# Side-chain substitutions in a minibinder against a DUF2007 protein

The target is a DUF2007 domain-containing protein from Acidimicrobiales.

Target sequence: MGWFARRKAAGVEHEEHEEPVVIDLGLQKGFEVEYQVSRLHELGLEVFLLAQSENPRLGDLFPKHCRLYVPPADVPRVRAELEAVGLL

Starting binder sequence: SREVILQMVREMAIEIRQAKAAGKSREELLRMVEKYGKYLRKYSRSFTREEVEELIRGLEREV

Backbone model:
Amino acid sequence: MGWFARRKAAGVEHEEHEEPVVIDLGLQKGFEVEYQVSRLHELGLEVFLLAQSENPRLGDLFPKHCRLYVPPADVPRVRAELEAVGLL
Amino acid sequence: SREVILQMVREMAIEIRQAKAAGKSREELLRMVEKYGKYLRKYSRSFTREEVEELIRGLEREV
Repeated sequence: MGWFARRKAAGVEHEEHEEPVVIDLGLQKGFEVEYQVSRLHELGLEVFLLAQSENPRLGDLFPKHCRLYVPPADVPRVRAELEAVGLL
Repeated sequence: SREVILQMVREMAIEIRQAKAAGKSREELLRMVEKYGKYLRKYSRSFTREEVEELIRGLEREV
């Protein structure tokens, strides 16, 4: 699958310059968000997860503040997928 | 738009620092920077190429 084939309908080469929209997921279990991000990538959705522990000393044991950076064109689909699994 | 990218870069730096504190190898940290840099080059429309490379160099310094 060429990257152009998935984006033909929208002139997608110009979209690689669009600044992302942030979807704030709040406090989430990191493994749940990482699993869902992997699934979104399998669907061709270029989401970028950044997660921050509120307490680095306990970061692996505590939920993280997760923010997902999403190309504007993909936001409706990404929101729908996250709502379906309860992360939104 | 510049605000979203600057916040994203601050968060990237924090993730690198936390990974380093958690004992991740230098090679793993450099892969993080490479991943973050590709994203910044692709999605930082409000920044000049020179500005983006300076942001990336800042992330490299965290390694």

All structures and outcomes here were computed, so experiments might show different effects on binding.

1. The first mutant combined I5R in the binder's first helix with S46T in a loop, and predicted binding was weaker than for the parent (the best design so far, here the starting one). Ile5 had rested against target Glu19 and Pro20, while Ser46 had hydrogen-bonded to Glu19. The mutant had no reliable pose. A charged arginine or a branched threonine may have disturbed this shared site, but their effects could not be separated.

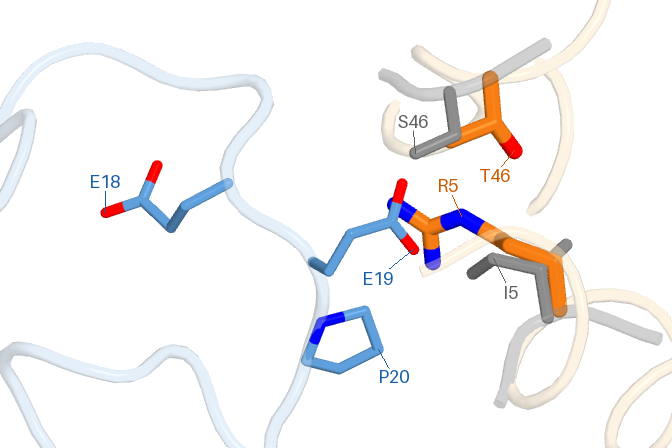
I5R and S46T near target Glu18, Glu19 and Pro20, with old side chains in gray, new ones in orange and target residues in blue. Only one of the repeated predictions is pictured each time, with dashes for its possible hydrogen bonds; the description keeps to bonds found in a majority of the models.

2. With Y36F in the second helix and S44E in the loop, the mutant came out ahead in the prediction. Tyr36 had touched target Phe48 and Leu50, whereas Phe36 touched only Phe48. Ser44 had grazed target Glu19, and Glu44 made no lasting contact. Elsewhere, binder Gln18 reached target Gln52, though some other contacts lapsed. Dropping a hydroxyl beside hydrophobic residues may have helped, but neither substitution was tested alone. Both were carried forward.

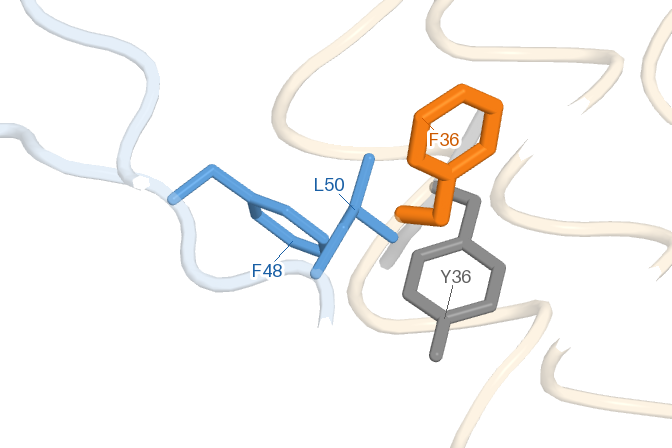
Y36F beside target Phe48 and Leu50.

3. A21I, in the first helix, was predicted to boost binding. Ala21 had met the target through a backbone hydrogen bond to Arg57. Isoleucine instead packed against Pro56 and Arg57, on a target helix, and binder Met12 and Phe36 regained contact with target Phe48 and Leu50, respectively. A larger nonpolar side chain could plausibly cover the proline ring and the arginine's hydrocarbon stem, which a methyl group had not reached. This mutant became the parent.

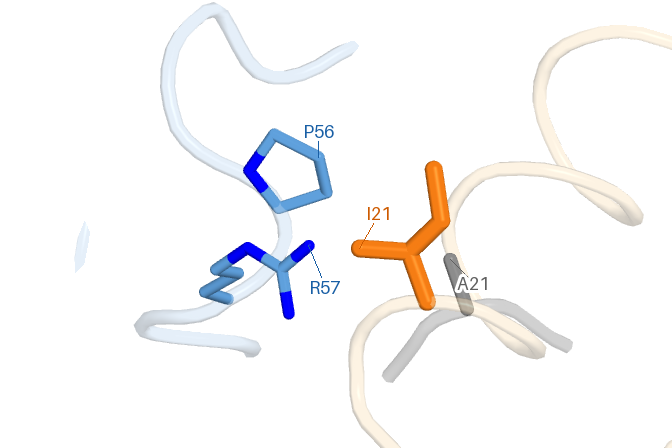
A21I with target Pro56 and Arg57.

4. Predicted affinity fell sharply with M12E, also in the first helix. Met12 had lain across Phe48 and Leu50, hydrophobic residues on a target strand, and the mutant could not be placed with confidence. Burying glutamate there would strip water from its charge without offering a partner, a likely reason for the loss. Met12 stayed.

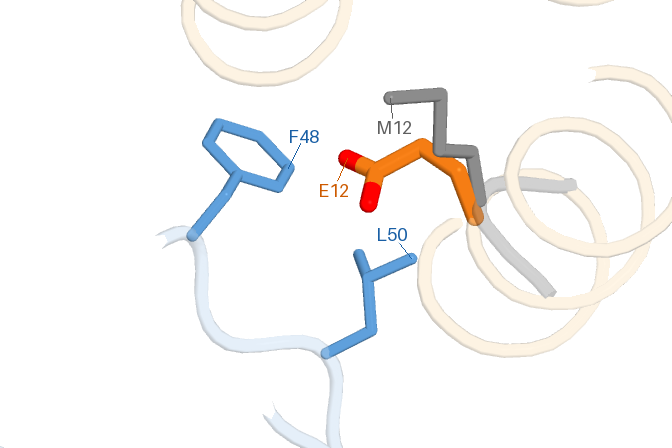
M12E, laid onto the parent's pose, near target Phe48 and Leu50.

5. Q7E and Q18E together put the mutant behind in the prediction. At these first-helix positions, Gln7 had only brushed target Tyr69, and Glu7 brushed both Tyr69 and Arg67. Glu18 kept the contacts of Gln18, packing on target Gln52, Ser53 and Pro56 and hydrogen-bonding to the Ser53 backbone. The contacts therefore did not explain the result, although extra negative charge may have been unwelcome against an acidic target. Neither substitution was kept.

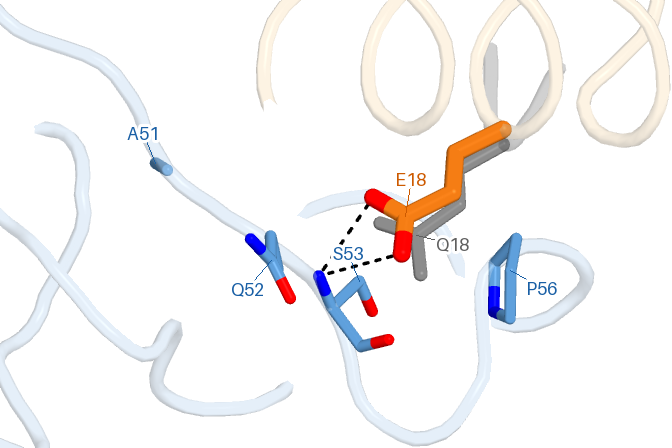
Q18E among target Ala51, Gln52, Ser53 and Pro56.

6. Q18H left predicted binding about the same. Histidine still touched target Pro56, but gave up the glutamine's packing on Gln52 and Ser53 and its hydrogen bond to the Ser53 backbone. Those contacts were apparently dispensable, at least with a largely uncharged ring in place. With no gain, the parent retained Gln18.

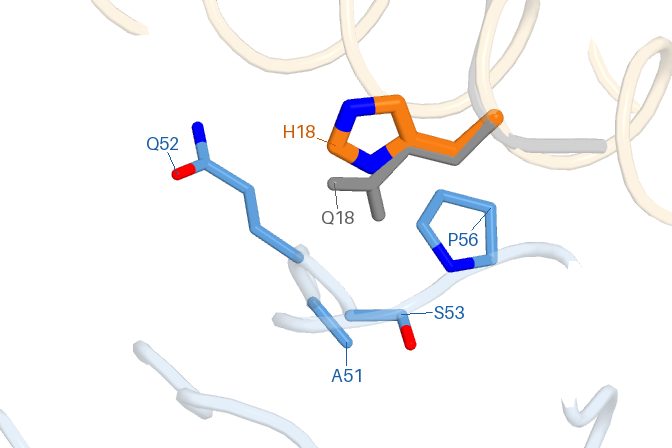
Q18H alongside target Ala51, Gln52, Ser53 and Pro56.

7. Y39F, in the second helix, was predicted to diminish binding. Tyr39 had packed on target Phe48, and phenylalanine kept that contact while adding Trp3 and Phe4 near the target's N-terminus. However, binder Ile5 and Tyr43 both lost touch with target Pro20. Tyr39 had hydrogen-bonded to the target's Tyr69 backbone in the starting design, so its hydroxyl may have mattered, though that bond was not seen in this parent. The tyrosine was retained.

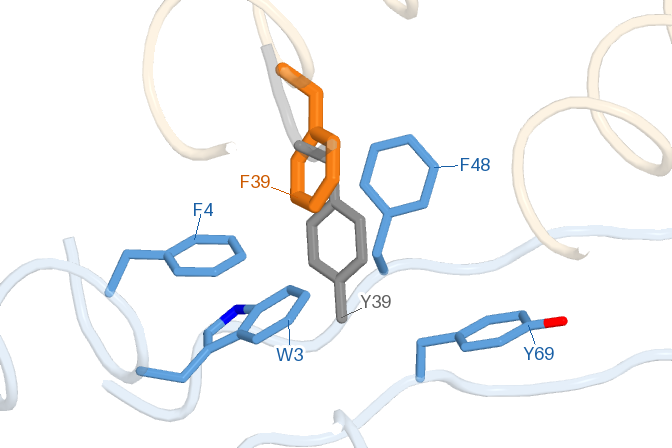
Y39F with target Trp3, Phe4, Phe48 and Tyr69.

8. The first-helix substitution I14M made no appreciable difference to predicted affinity. Methionine leaned on target Gln52 just as isoleucine had, suggesting that this contact did not need a branched side chain. The parent was unchanged.

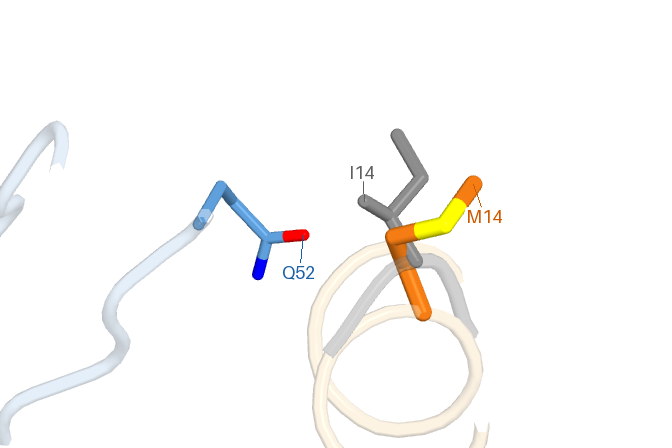
I14M next to target Gln52.

9. Pairing E11I with I14F in the first helix made predicted binding much weaker. Glu11 had formed a salt bridge with target Arg67 and a hydrogen bond with Tyr69, and both it and Ile14 had touched Gln52. No dependable pose emerged for the mutant. Isoleucine could supply neither polar interaction, which offered a likely explanation, but the bulky Phe14 might also have interfered. Both substitutions were discarded.

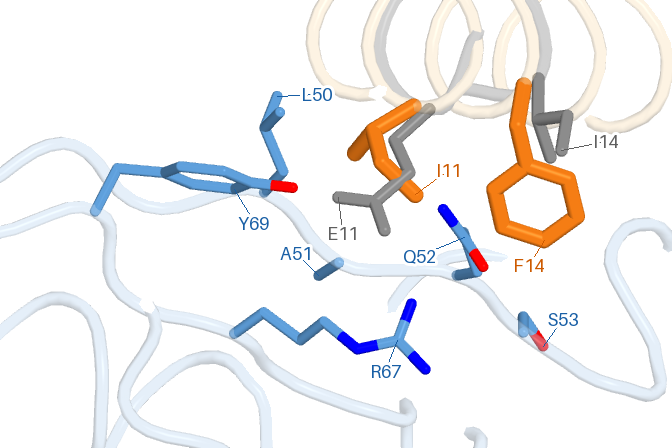
E11I and I14F, laid onto the parent's pose, near target Leu50, Ala51, Gln52, Ser53, Arg67 and Tyr69.

10. V4E, near the start of the first helix, came out far behind in the prediction. Val4 had nestled against target Glu19, Pro20 and Tyr69, with a backbone hydrogen bond to Glu19. The mutant's placement was uncertain. Glutamate probably suited this spot poorly, since it replaced a compact nonpolar group between rings and brought a like charge close to Glu19. Val4 remained.

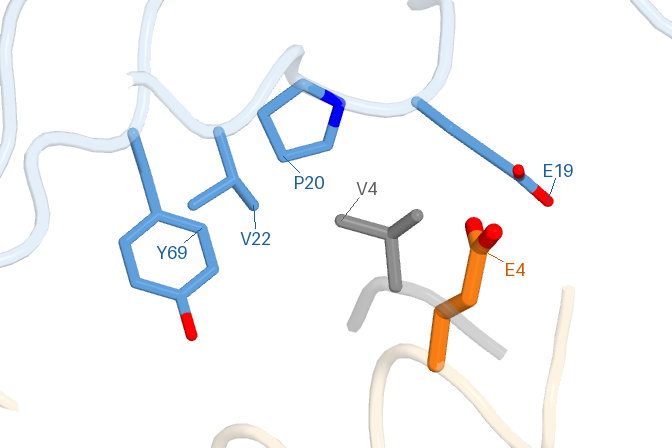
V4E near target Glu19, Pro20, Val22 and Tyr69.

11. With I14V, predicted affinity held roughly steady. The shorter valine still reached target Gln52. Together with the methionine result, this suggested that the position accepted aliphatic side chains of varying length. Ile14 was left in place.

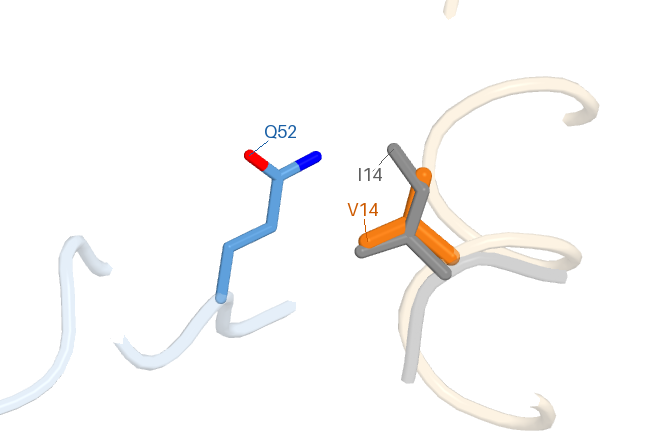
I14V beside target Gln52.

12. R31E, in the second helix, raised predicted affinity. Neither arginine nor glutamate made steady contact with the target. Elsewhere, binder Met8 picked up target Phe48, while binder Met12 lost Phe48 and Phe36 lost target Leu50. These shifts gave no clear reason for the gain, and an effect on the binder's own helix was only a possibility. Glu31 was carried forward.

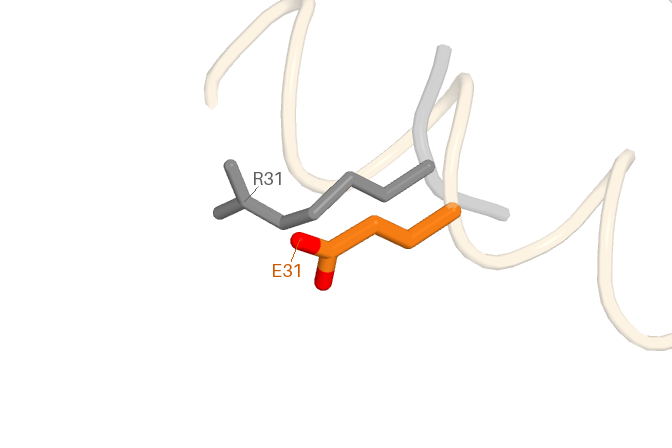
R31E, with no target residue close enough to be drawn.

13. The next mutant joined G37A in the second helix with E44S, restoring the loop's original serine, and predicted binding was stronger. Position 37 stayed clear of the target, while Ser44, unlike Glu44, skimmed target Glu16, His17 and Glu19. Binder Met8 and Tyr39 also gained contact with target Pro20 as Ile5 shifted from Pro20 to Glu19. Alanine may have steadied the helix, and serine may have eased repulsion from the acidic target loop, but the credit could not be divided. Both entered the parent.

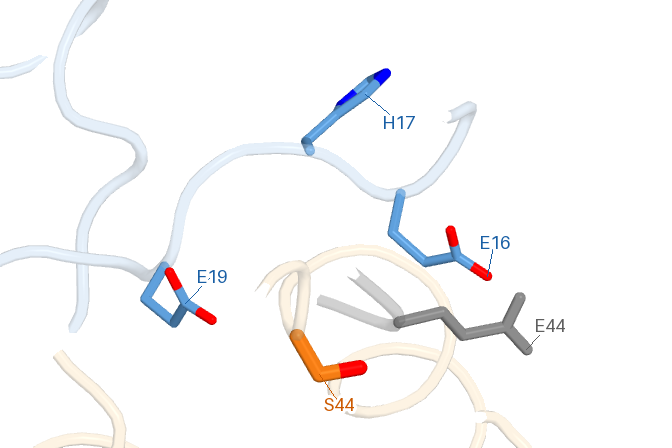
E44S near target Glu16, His17 and Glu19, with the previous binder laid onto the new pose.

14. M8Q, in the first helix, was predicted to diminish binding greatly. Met8 had been seated among target Pro20, Leu50 and Tyr69, and the mutant yielded no trustworthy pose. Glutamine is close to methionine in size, so the likely problem was a polar amide in largely nonpolar surroundings. The methionine stayed.

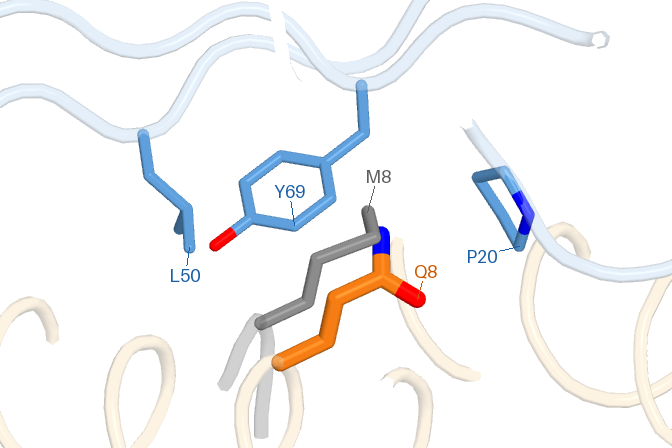
M8Q among target Pro20, Leu50 and Tyr69.

15. I21V came out about level with the parent in the prediction. Valine preserved the isoleucine's packing on target Pro56 and Arg57. Given the earlier gain over alanine, a branched nonpolar side chain seemed sufficient, with or without the extra carbon. The parent kept Ile21.

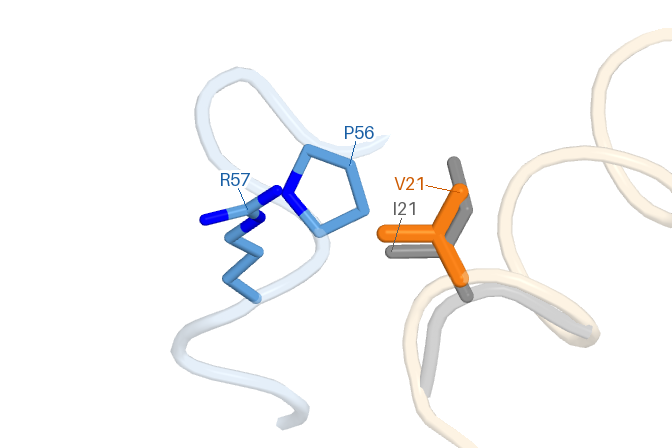
I21V against target Pro56 and Arg57.

16. Predicted affinity fell with Q18R. Arginine still touched target Pro56 and hydrogen-bonded to the backbone of Ser53, and now of Glu54 too, but it lacked the glutamine's packing on Gln52 and Ser53. Binder Glu11 also lost its packing on target Leu50 and Tyr69. Since histidine had shed the same Gln52 and Ser53 packing without penalty, arginine's charge or its effect around Glu11 was the more plausible cause. Gln18 was retained.

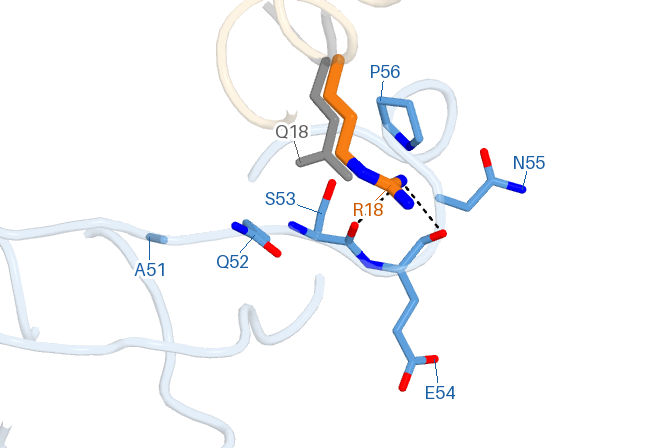
Q18R with target Ala51, Gln52, Ser53, Glu54, Asn55 and Pro56.

17. The loop substitution Y43L left the mutant far behind in the prediction. Tyr43 had spanned target His17, Pro20, Glu46 and Pro71 and hydrogen-bonded to Glu46, whereas leucine touched only Pro20. Binder Met8 and Tyr39 also came away from that proline. The tyrosine's ring and hydroxyl appeared to tie several target loops to the binder in a way that leucine could not. It was kept.

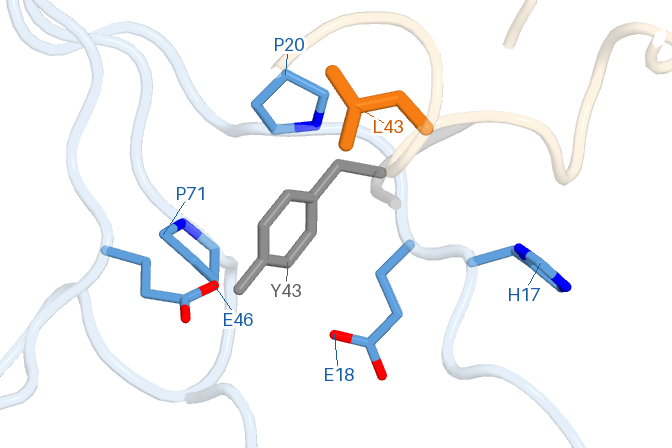
Y43L near target His17, Glu18, Pro20, Glu46 and Pro71.

18. Combining M8F in the first helix with R45L in the loop lowered predicted affinity steeply. Met8 had contacted target Pro20, Leu50 and Tyr69, while Arg45 had packed on target Glu18 and used its backbone to hydrogen-bond with His17 and Glu19. The mutant's pose was unresolved. A rigid ring may have fitted poorly where methionine could flex, or leucine may have been a poor neighbor for the acidic loop. Neither substitution could be blamed alone, and neither was adopted.

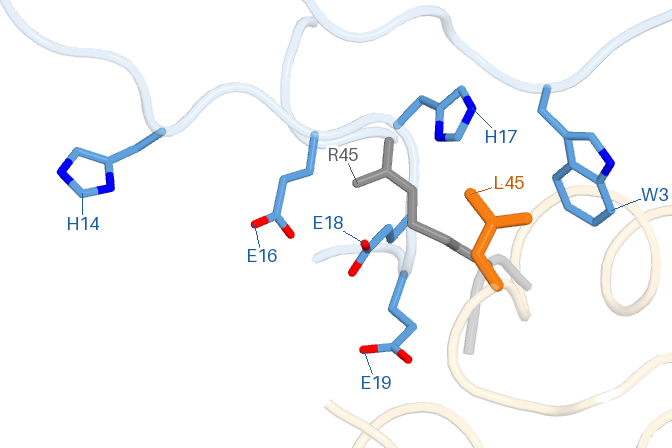
R45L near target Trp3, His14, Glu16, His17, Glu18 and Glu19.

The best design overall was mutant 13, which differed from the start by A21I, R31E, Y36F and G37A. Its predicted binding was much stronger than the starting design's, and its interface was modelled with confidence.

Final binder sequence: SREVILQMVREMAIEIRQAKIAGKSREELLEMVEKFAKYLRKYSRSFTREEVEELIRGLEREV

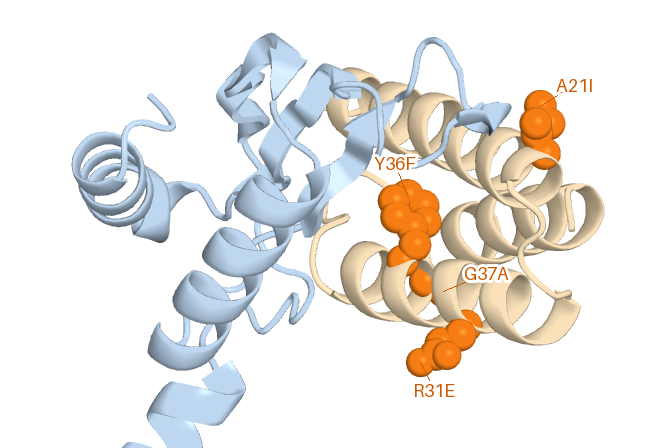
The final complex, with the target in pale blue, the binder in pale orange and the side chains that differ from the start as orange spheres.

Against this target, the predictions favored nonpolar cover for the surface formed by target Pro20, Phe48, Leu50 and Tyr69, supplied by binder Val4, Met8, Met12 and Phe36. A branched nonpolar residue at binder position 21, isoleucine or valine, extended the interface over target Pro56 and Arg57, and position 14 accepted isoleucine, valine or methionine. Polar groups were favored where they had partners: binder Tyr43 with target Glu46, binder Tyr39 with the backbone of target Glu46 and Tyr69, and probably binder Glu11 with target Arg67 and Tyr69. Binder Arg45 and Ser46 hydrogen-bonded to the target loop around Glu19, though neither was tested alone. Position 18 did best with uncharged glutamine or histidine, and improved designs also carried Glu31 and Ala37 away from the interface.

The predictions argued most strongly against glutamate at binder positions 4 and 12, glutamine at 8 and leucine at 43, and also against phenylalanine at 39 and arginine at 18. Those last substitutions each made new contacts and still lost predicted affinity, so added contacts were a poorer guide than matching each side chain to its surroundings.